The surface this nanobody covers on NsrR, an HTH-type transcriptional repressor from Deinococcus, is a shallow mix of greasy and polar ground. Helices supply most of it: a phenylalanine, a methionine and a leucine for oily side chains to rest against, with a lysine, an arginine and an aspartate among them. The loops between add exposed backbone and a proline. Everything below is computed, not measured: the structures are models, and whether an edit strengthens, weakens or leaves binding alone is a computational judgement too. Each step is compared with the best design so far, which I'll call the reference.

Target, NsrR: MQVTRFTDLSLRLLMHLMQTPDHSRATVQEVADRFNVPYNHLNKVAHALSKMGIIQGSKGKNGGIRLVKAPSEVRLGDLVRLTEPQADIIDCNIGPCPLRGNCKLKCVLVDAREAFYAKLNEYTLADVAATPFIQLEAQ
Starting nanobody: EVQLQASGGGLVQAGGSLRLSCAASRSIFGSIAMGWYRQAPGKQRELVASIGWTGTTEYPDSVKGRFAISRDNAENTVYLQMNSLKPEDTAVYYCNTEFPYEGDFWGQGTQVTVSS

In silico complex, binder last:
Amino acid sequence: MQVTRFTDLSLRLLMHLMQTPDHSRATVQEVADRFNVPYNHLNKVAHALSKMGIIQGSKGKNGGIRLVKAPSEVRLGDLVRLTEPQADIIDCNIGPCPLRGNCKLKCVLVDAREAFYAKLNEYTLADVAATPFIQLEAQ
Amino acid sequence: EVQLQASGGGLVQAGGSLRLSCAASRSIFGSIAMGWYRQAPGKQRELVASIGWTGTTEYPDSVKGRFAISRDNAENTVYLQMNSLKPEDTAVYYCNTEFPYEGDFWGQGTQVTVSS
């Protein structure tokens, strides 16, 4: 099981913003260059996070993006669930419990998914961003 | 698919108040933002209030201090409290919600008319 690229970039962007000393702002282009990812991919992520109210963007000389929601107030499971596709694990699109065997498997998989998010919700964004970045040579 | 039902519009005298409601057909907790927009005849639709997943609100200067957006996740409903109404606020008001993968969903709108 692997999180989507959108979730991965969301988490990386937020951790980068939390670890930028004295400058809670960065441009989307600067972060895209640092992560070696296309600007348009990261810009879509930044736009969604801004609409959620987690970051804020501004234009101009001191423009860029910054965190506006305290990382200790963002539960990791809630964030990952929001940035992941919300499609059902198994499509059971006709009435309640169509077949005993298939219905039971869906229930077990749904329970496992909810346990995954519940476990992540034991942590905040602040808890996972406490690890400092390793300094790398500029290339 | 999300269906949005906007209600609460009507005719009101200037200085009056109205409260708009927008009921969603499924949970709004998973949306990245909910908003109210308005469109007067001959004008483009414009944002009048938004509320993000974190509860952060935004308003244009034209309504700031007079309008307040709120949400009730348990009832899957978003509200717009409109106070100190002016004739310029006359428009059809639309609610919307955005989901990351499903895009934007719009209600049918409700008419607000403010007489002088």
């Amino acid at each position: 099981m692997q999180v989507t690229r959108f979730t991965d970039l969301s988490l990386r962007l937020l951790m980068h913003l939390m670890q930028t000393p004295d400058h809670s702002r960065a441009t989307v282009q600067e972060v895209a260059d640092r992560f070696n990812v296309p600007y348009n991919h990261l810009n879509k992520v930044a736009h969604a996070l801004s609409k959620m109210g987690i970051i804020q963007g501004s234009k101009g000389k001191n423009g860029g993006i910054r965190l506006v929601k305290a990382p200790s107030e963002v539960r990791l499971g809630d964030l990952v669930r929001l940035t992941e596709p919300q499609a059902d694990i198994i499509d059971c699109n006709i009435g309640p419990c169509p077949l005993r065997g298939n219905c039971k498997l869906k229930c077990v998989l749904v329970d496992a998914r909810e346990a995954f998010y519940a476990k992540l919700n034991e942590y905040t964004l602040a808890d996972v961003a406490a690890t400092p970045f390793i300094q790398l040579e500029a290339q | 698919e999300v269906q949005l039902q906007a209600s609460g519009g009507g005719l009101v005298q200037a200085g009056g108040s109205l409260r708009l409601s927008c009921a969603a057909s499924r949970s709004i907790f998973g949306s990245i933002a909910m908003g109210w927009y308005r469109q007067a005849p001959g004008k483009q639709r414009e944002l009048v209030a938004s509320i993000g997943w974190t509860g952060t609100t935004e308003y244009p200067d034209s309504v700031k201090g007079r309008f307040a957006i709120s949400r009730d996740n348990a009832e899957n409903t978003v509200y717009l409290q409109m106070n100190s109404l002016k004739p310029e606020d006359t428009a059809v008001y639309y609610c919307n919600t955005e989901f990351p993968y499903e895009g934007d969903f719009w209600g049918q709108g409700t008419q607000v008319t403010v007489s002088s």

Numbering runs straight along each chain, so it won't match the usual antibody schemes. In the starting model, CDR1 places I32 against the target's A48, M52 and L82. In CDR2, W53 lies over M52, I54, D78 and L82, and T54 sits by G53 and K69; the backbones of both W53 and T54 hydrogen-bond to the backbone of M52. In CDR3, E98 forms a salt bridge with K51, and Y101 reaches T4, T83, E84 and P85. It's worth guessing each outcome before reading on.

Step 1 is I32V, in CDR1. I32 fills a greasy spot made by the target's A48, M52 and L82, and valine is the same kind of side chain, one carbon shorter. The edit is predicted to bind much more weakly, so the reference stays as it was. The model finds no dependable placement for V32, so there are no new contacts to read. A likely reason is that valine is too small to fill the space isoleucine does.

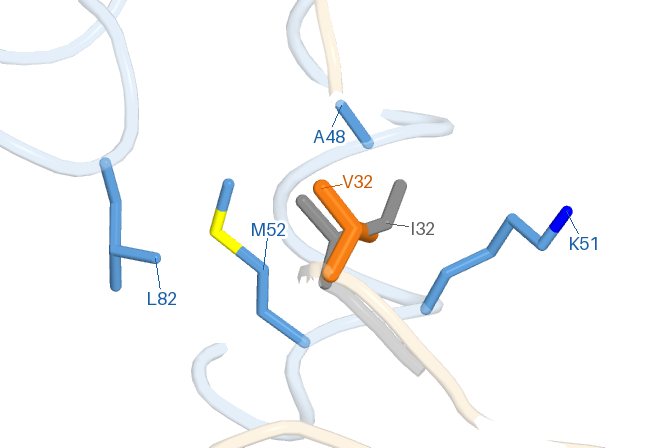
I32V in close-up, with the old side chain gray, the new one orange and the target's A48, K51, M52 and L82 blue. Each close-up shows one of several predicted models, with close polar atoms joined by dashes; the text counts only contacts that most of the models share.

Step 2 goes the other way at the same position: I32F, again replacing the side chain that touches the target's A48, M52 and L82, this time with a large aromatic ring. The result is a predicted loss, plain but smaller than valine's, and the reference keeps I32. F32 isn't placed reliably either. Taken with step 1, this suggests the spot is sensitive to size in both directions.

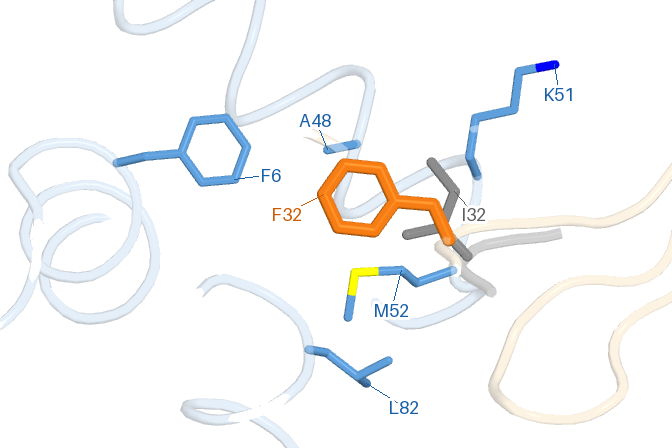
I32F in close-up, with the target's F6, A48, K51, M52 and L82.

Step 3 is F29L, earlier in CDR1. F29 sits at the rim, making only marginal contact with the target's D78, and leucine is smaller and not aromatic. This one is predicted to bind better, and F29L is carried forward. L29 has only a glancing contact of its own, now with L82, so the contacts don't really explain the gain.

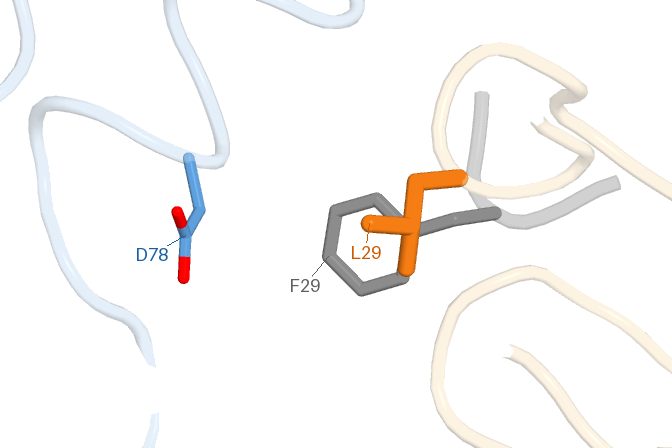
F29L in close-up, with the target's D78.

Step 4 moves to CDR3 with Y101M. Y101 does several jobs: it hydrogen-bonds to the target's T4 and to the backbone of T83, and its ring lies against T83, E84 and P85. Methionine is flexible and greasy, with no ring and no hydroxyl. The variant is expected to be a far weaker binder, and Y101 stays. No trustworthy position emerges for M101. The loss probably reflects the missing ring, the missing hydroxyl, or both; this edit alone can't separate them.

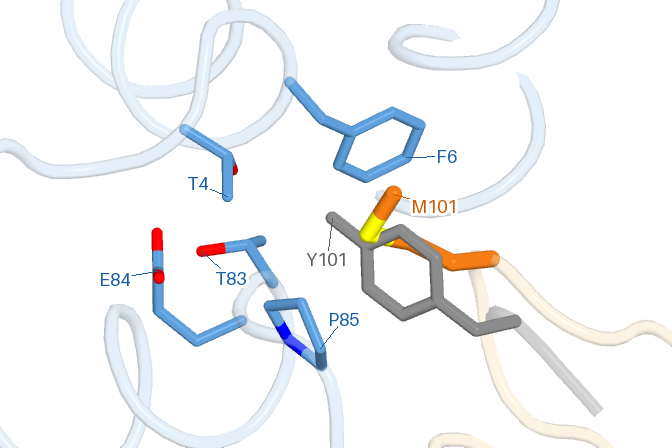
Y101M in close-up, with the target's T4, F6, T83, E84 and P85.

Step 5 does help separate them. Y101F keeps the ring and removes only the hydroxyl, the group that lets Y101 bond to the target's T4 and to the backbone of T83. It is inferior by the score, clearly but less severely than methionine, so the reference is unchanged. F101 still touches E84 and P85 and picks up F6, but both hydrogen bonds and the contact with T83 are gone. The ring seems to be worth something, and the hydroxyl something more.

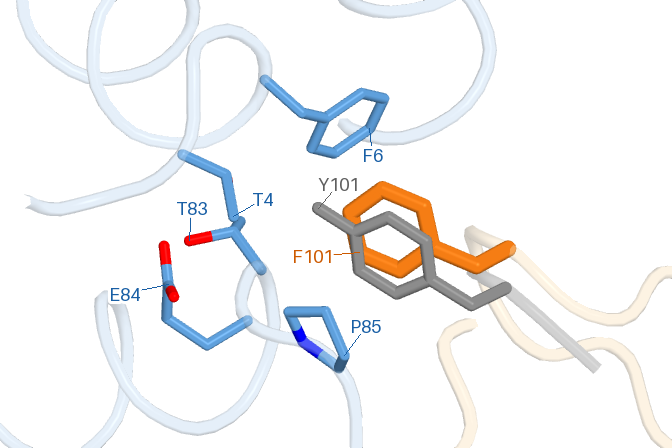
Y101F in close-up, with the target's T4, F6, T83, E84 and P85.

Step 6 is S31G, next door to I32. S31 makes only slight contact with the target's L82, and glycine simply removes its small side chain. A large predicted loss follows, and S31 is kept. G31 has no reliable pose, and a contact as slight as the one S31 makes doesn't account for a drop of this size. It's a useful warning that a residue can matter without touching much.

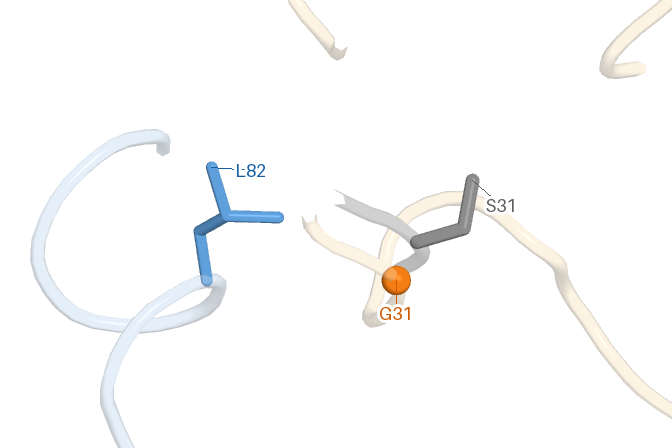
S31G in close-up, with the target's L82.

Step 7 is G52E, in CDR2. G52 has no side chain and only brushes the target's K51 and M52. Glutamate brings length and a negative charge, and with a lysine nearby that might look attractive on paper. Even so, the edit is predicted to bind far worse, and the reference holds on to G52. E52 can't be placed with confidence. The simplest inference is bulk: there may be little room for a long side chain where glycine sits close to the target.

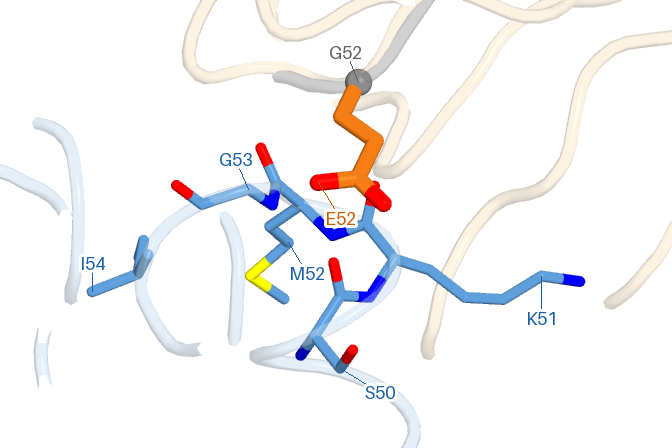
G52E in close-up, the variant laid onto the earlier design's pose, with the target's S50, K51, M52, G53 and I54.

Step 8 is E98K, in CDR3. E98 pairs with the target's K51 in a salt bridge, and the edit swaps its negative charge for a positive one. The predicted binding is much weaker, and E98 remains. K98 has no settled position in the model. Charge is the likely cause, since two lysines facing each other repel where glutamate and lysine attract.

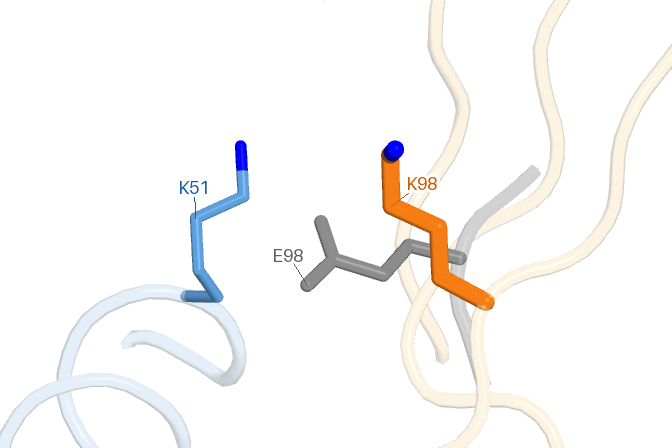
E98K in close-up, with the target's K51.

Step 9 is W53M, in CDR2. In the current reference W53 covers a broad greasy area, touching the target's M52, I54, V74, D78, L79 and L82, while its backbone hydrogen-bonds to that of M52. Methionine is still greasy, but narrower and not aromatic. By the score it is greatly inferior, and W53 stays in place. M53 has no firm placement. Perhaps a thin, flexible chain can't cover what a broad aromatic one does.

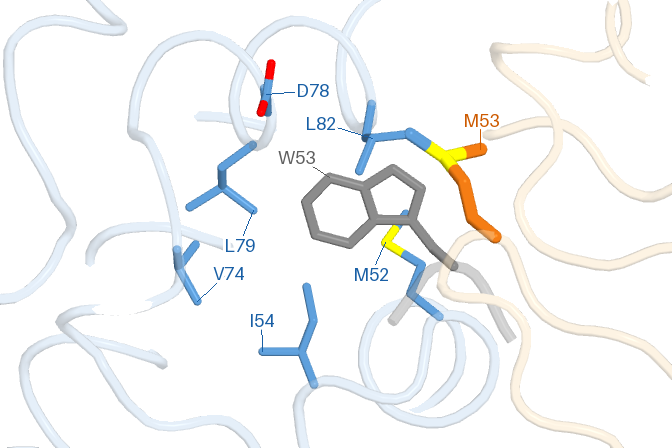
W53M in close-up, with the target's M52, I54, V74, D78, L79 and L82.

Step 10 is T54L, right beside it. The side chain of T54 hydrogen-bonds to the backbone of the target's M52 and G53 and touches G53, I54 and K69; its own backbone also bonds to that of M52. Leucine is larger and can't form side-chain hydrogen bonds. The outcome is a severe predicted loss, so T54 is retained. L54 isn't placed dependably. Either the added size or the lost polarity could be to blame, and this step can't say which.

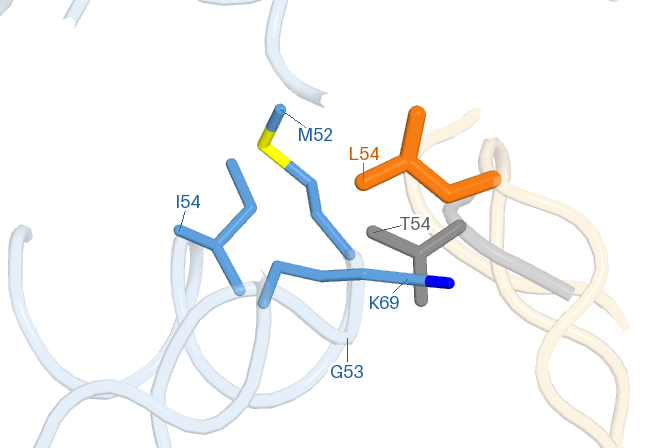
T54L in close-up, with the target's M52, G53, I54 and K69.

Step 11 is G30N, in CDR1. G30 has little to offer, just a light touch on the target's L82, and asparagine adds a medium-sized polar side chain. The variant is expected to be a stronger binder, so the reference now carries N30 along with L29. N30 contacts R81 and Q86, though Y101 loses its contact with T83. A polar side chain next to polar neighbours is a reasonable explanation for the gain.

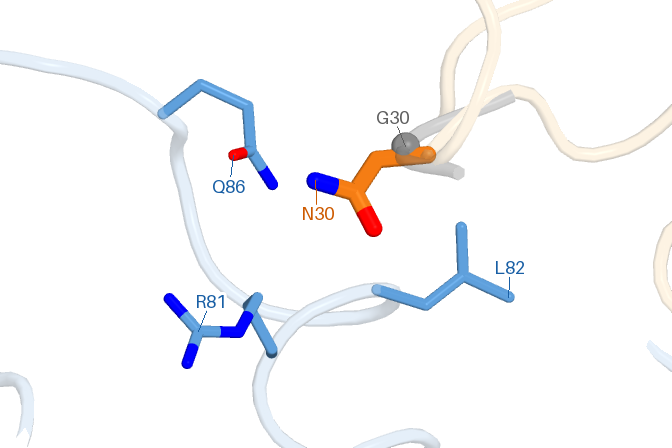
G30N in close-up, with the target's R81, L82 and Q86.

Step 12 returns to T54 with T54V. Valine is close to threonine in size but lacks the hydroxyl that bonds to the backbone of the target's M52 and G53. Predicted binding is essentially unchanged, and with nothing gained the reference keeps T54. V54 still touches G53 and K69, and its backbone still bonds to that of M52; only the side-chain hydrogen bonds disappear. Those bonds seem dispensable, which points to size as leucine's problem in step 10.

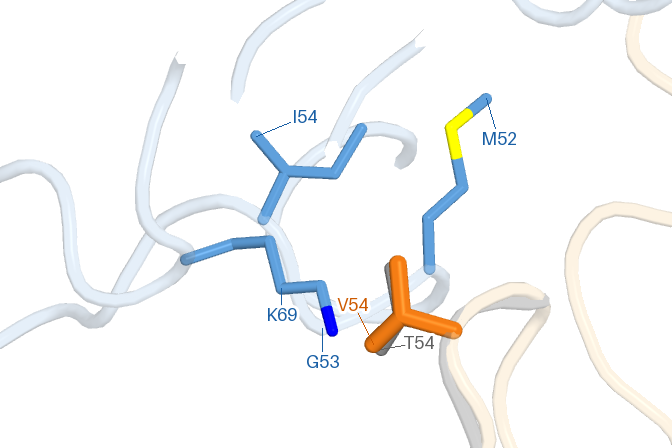
T54V in close-up, with the target's M52, G53, I54 and K69.

Step 13 is P100L, in CDR3. P100 rests on the target's F6, and leucine is a longer, more flexible greasy side chain. The edit is superior by the score and is carried forward. L100 keeps F6 and adds T83. Other contacts shift as well: I32 gains L82 but gives up A48, T56 hydrogen-bonds to the backbone of G53, and Y101 regains T83 but loses its bond to T4. Leucine's greater reach probably helps, though the gain may owe as much to these shifts.

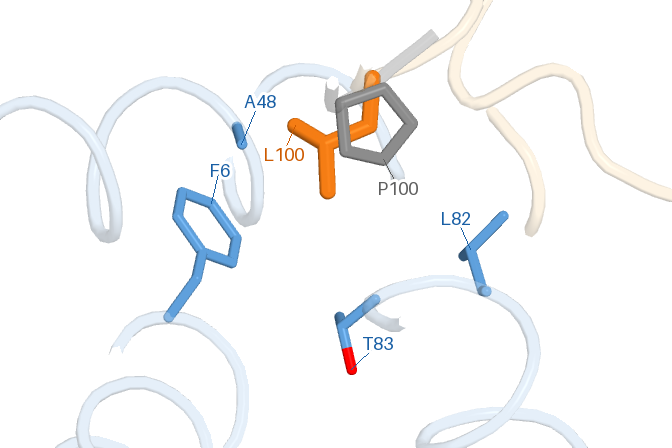
P100L in close-up, with the target's F6, A48, L82 and T83.

Step 14 is L29S, a second look at the position changed in step 3. In the current reference L29 has no steady contact with the target, and serine is smaller and polar. The prediction comes out level, and L29 stays. S29 has no steady contact either, which fits: a side chain that leans on nothing can change without much effect.

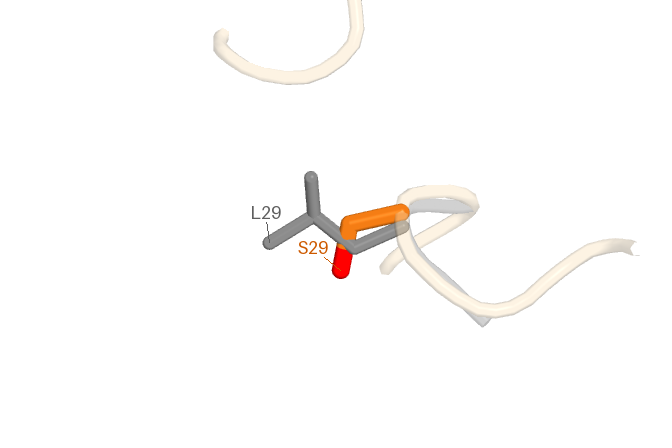
L29S in close-up, with no target residue near enough to be drawn.

Step 15 is W53F. W53 is again spread over the target's M52, I54, V74, D78, L79 and L82, and phenylalanine offers a smaller aromatic ring. The two are predicted to bind about equally well, so W53 is kept. F53 holds on to M52, D78 and L82 and keeps the backbone bond to M52, but drops I54, V74 and L79. Set beside methionine's failure in step 9, this suggests that aromatic character matters more than the full width of tryptophan.

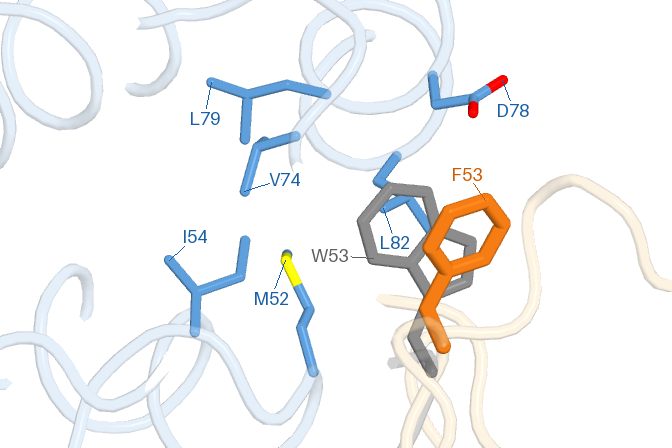
W53F in close-up, with the target's M52, I54, V74, D78, L79 and L82.

The best design overall is therefore the starting nanobody with F29L, G30N and P100L, and it is predicted to bind far more tightly than the start.

Final nanobody: EVQLQASGGGLVQAGGSLRLSCAASRSILNSIAMGWYRQAPGKQRELVASIGWTGTTEYPDSVKGRFAISRDNAENTVYLQMNSLKPEDTAVYYCNTEFLYEGDFWGQGTQVTVSS

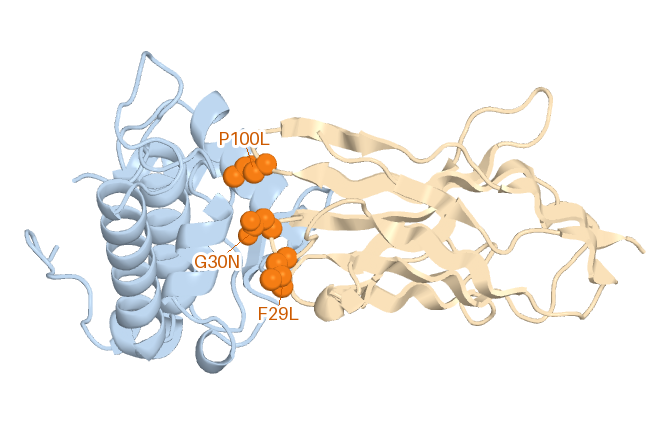
The whole final complex, with the target pale blue, the binder pale orange and the side chains that differ from the start as orange spheres.

So what does this surface want? The predictions favor an aromatic residue at 53, over the target's M52, D78 and L82; tryptophan and phenylalanine both serve, methionine doesn't. At 32 they favor isoleucine, with valine and phenylalanine both worse. At 98 they favor a negative charge facing K51, and reversing it is costly. At 101 tyrosine does best, offering a ring for E84 and P85 and a hydroxyl for the backbone of T83; its bond to T4 looks less essential, since the final design lacks it.

At 54 a compact side chain suits, threonine or valine, but not leucine. Around the edges, asparagine at 30 near R81 and Q86 and leucine at 100 against F6 and T83 are each predicted to help. Position 29 is forgiving: leucine scores better than phenylalanine and serine matches leucine, for reasons the contacts don't show. Things to avoid are glutamate at G52 and glycine at S31, two residues that touch little yet tolerate these edits badly in the model. Only one replacement was tried at each, so treat those two as cautions, not rules.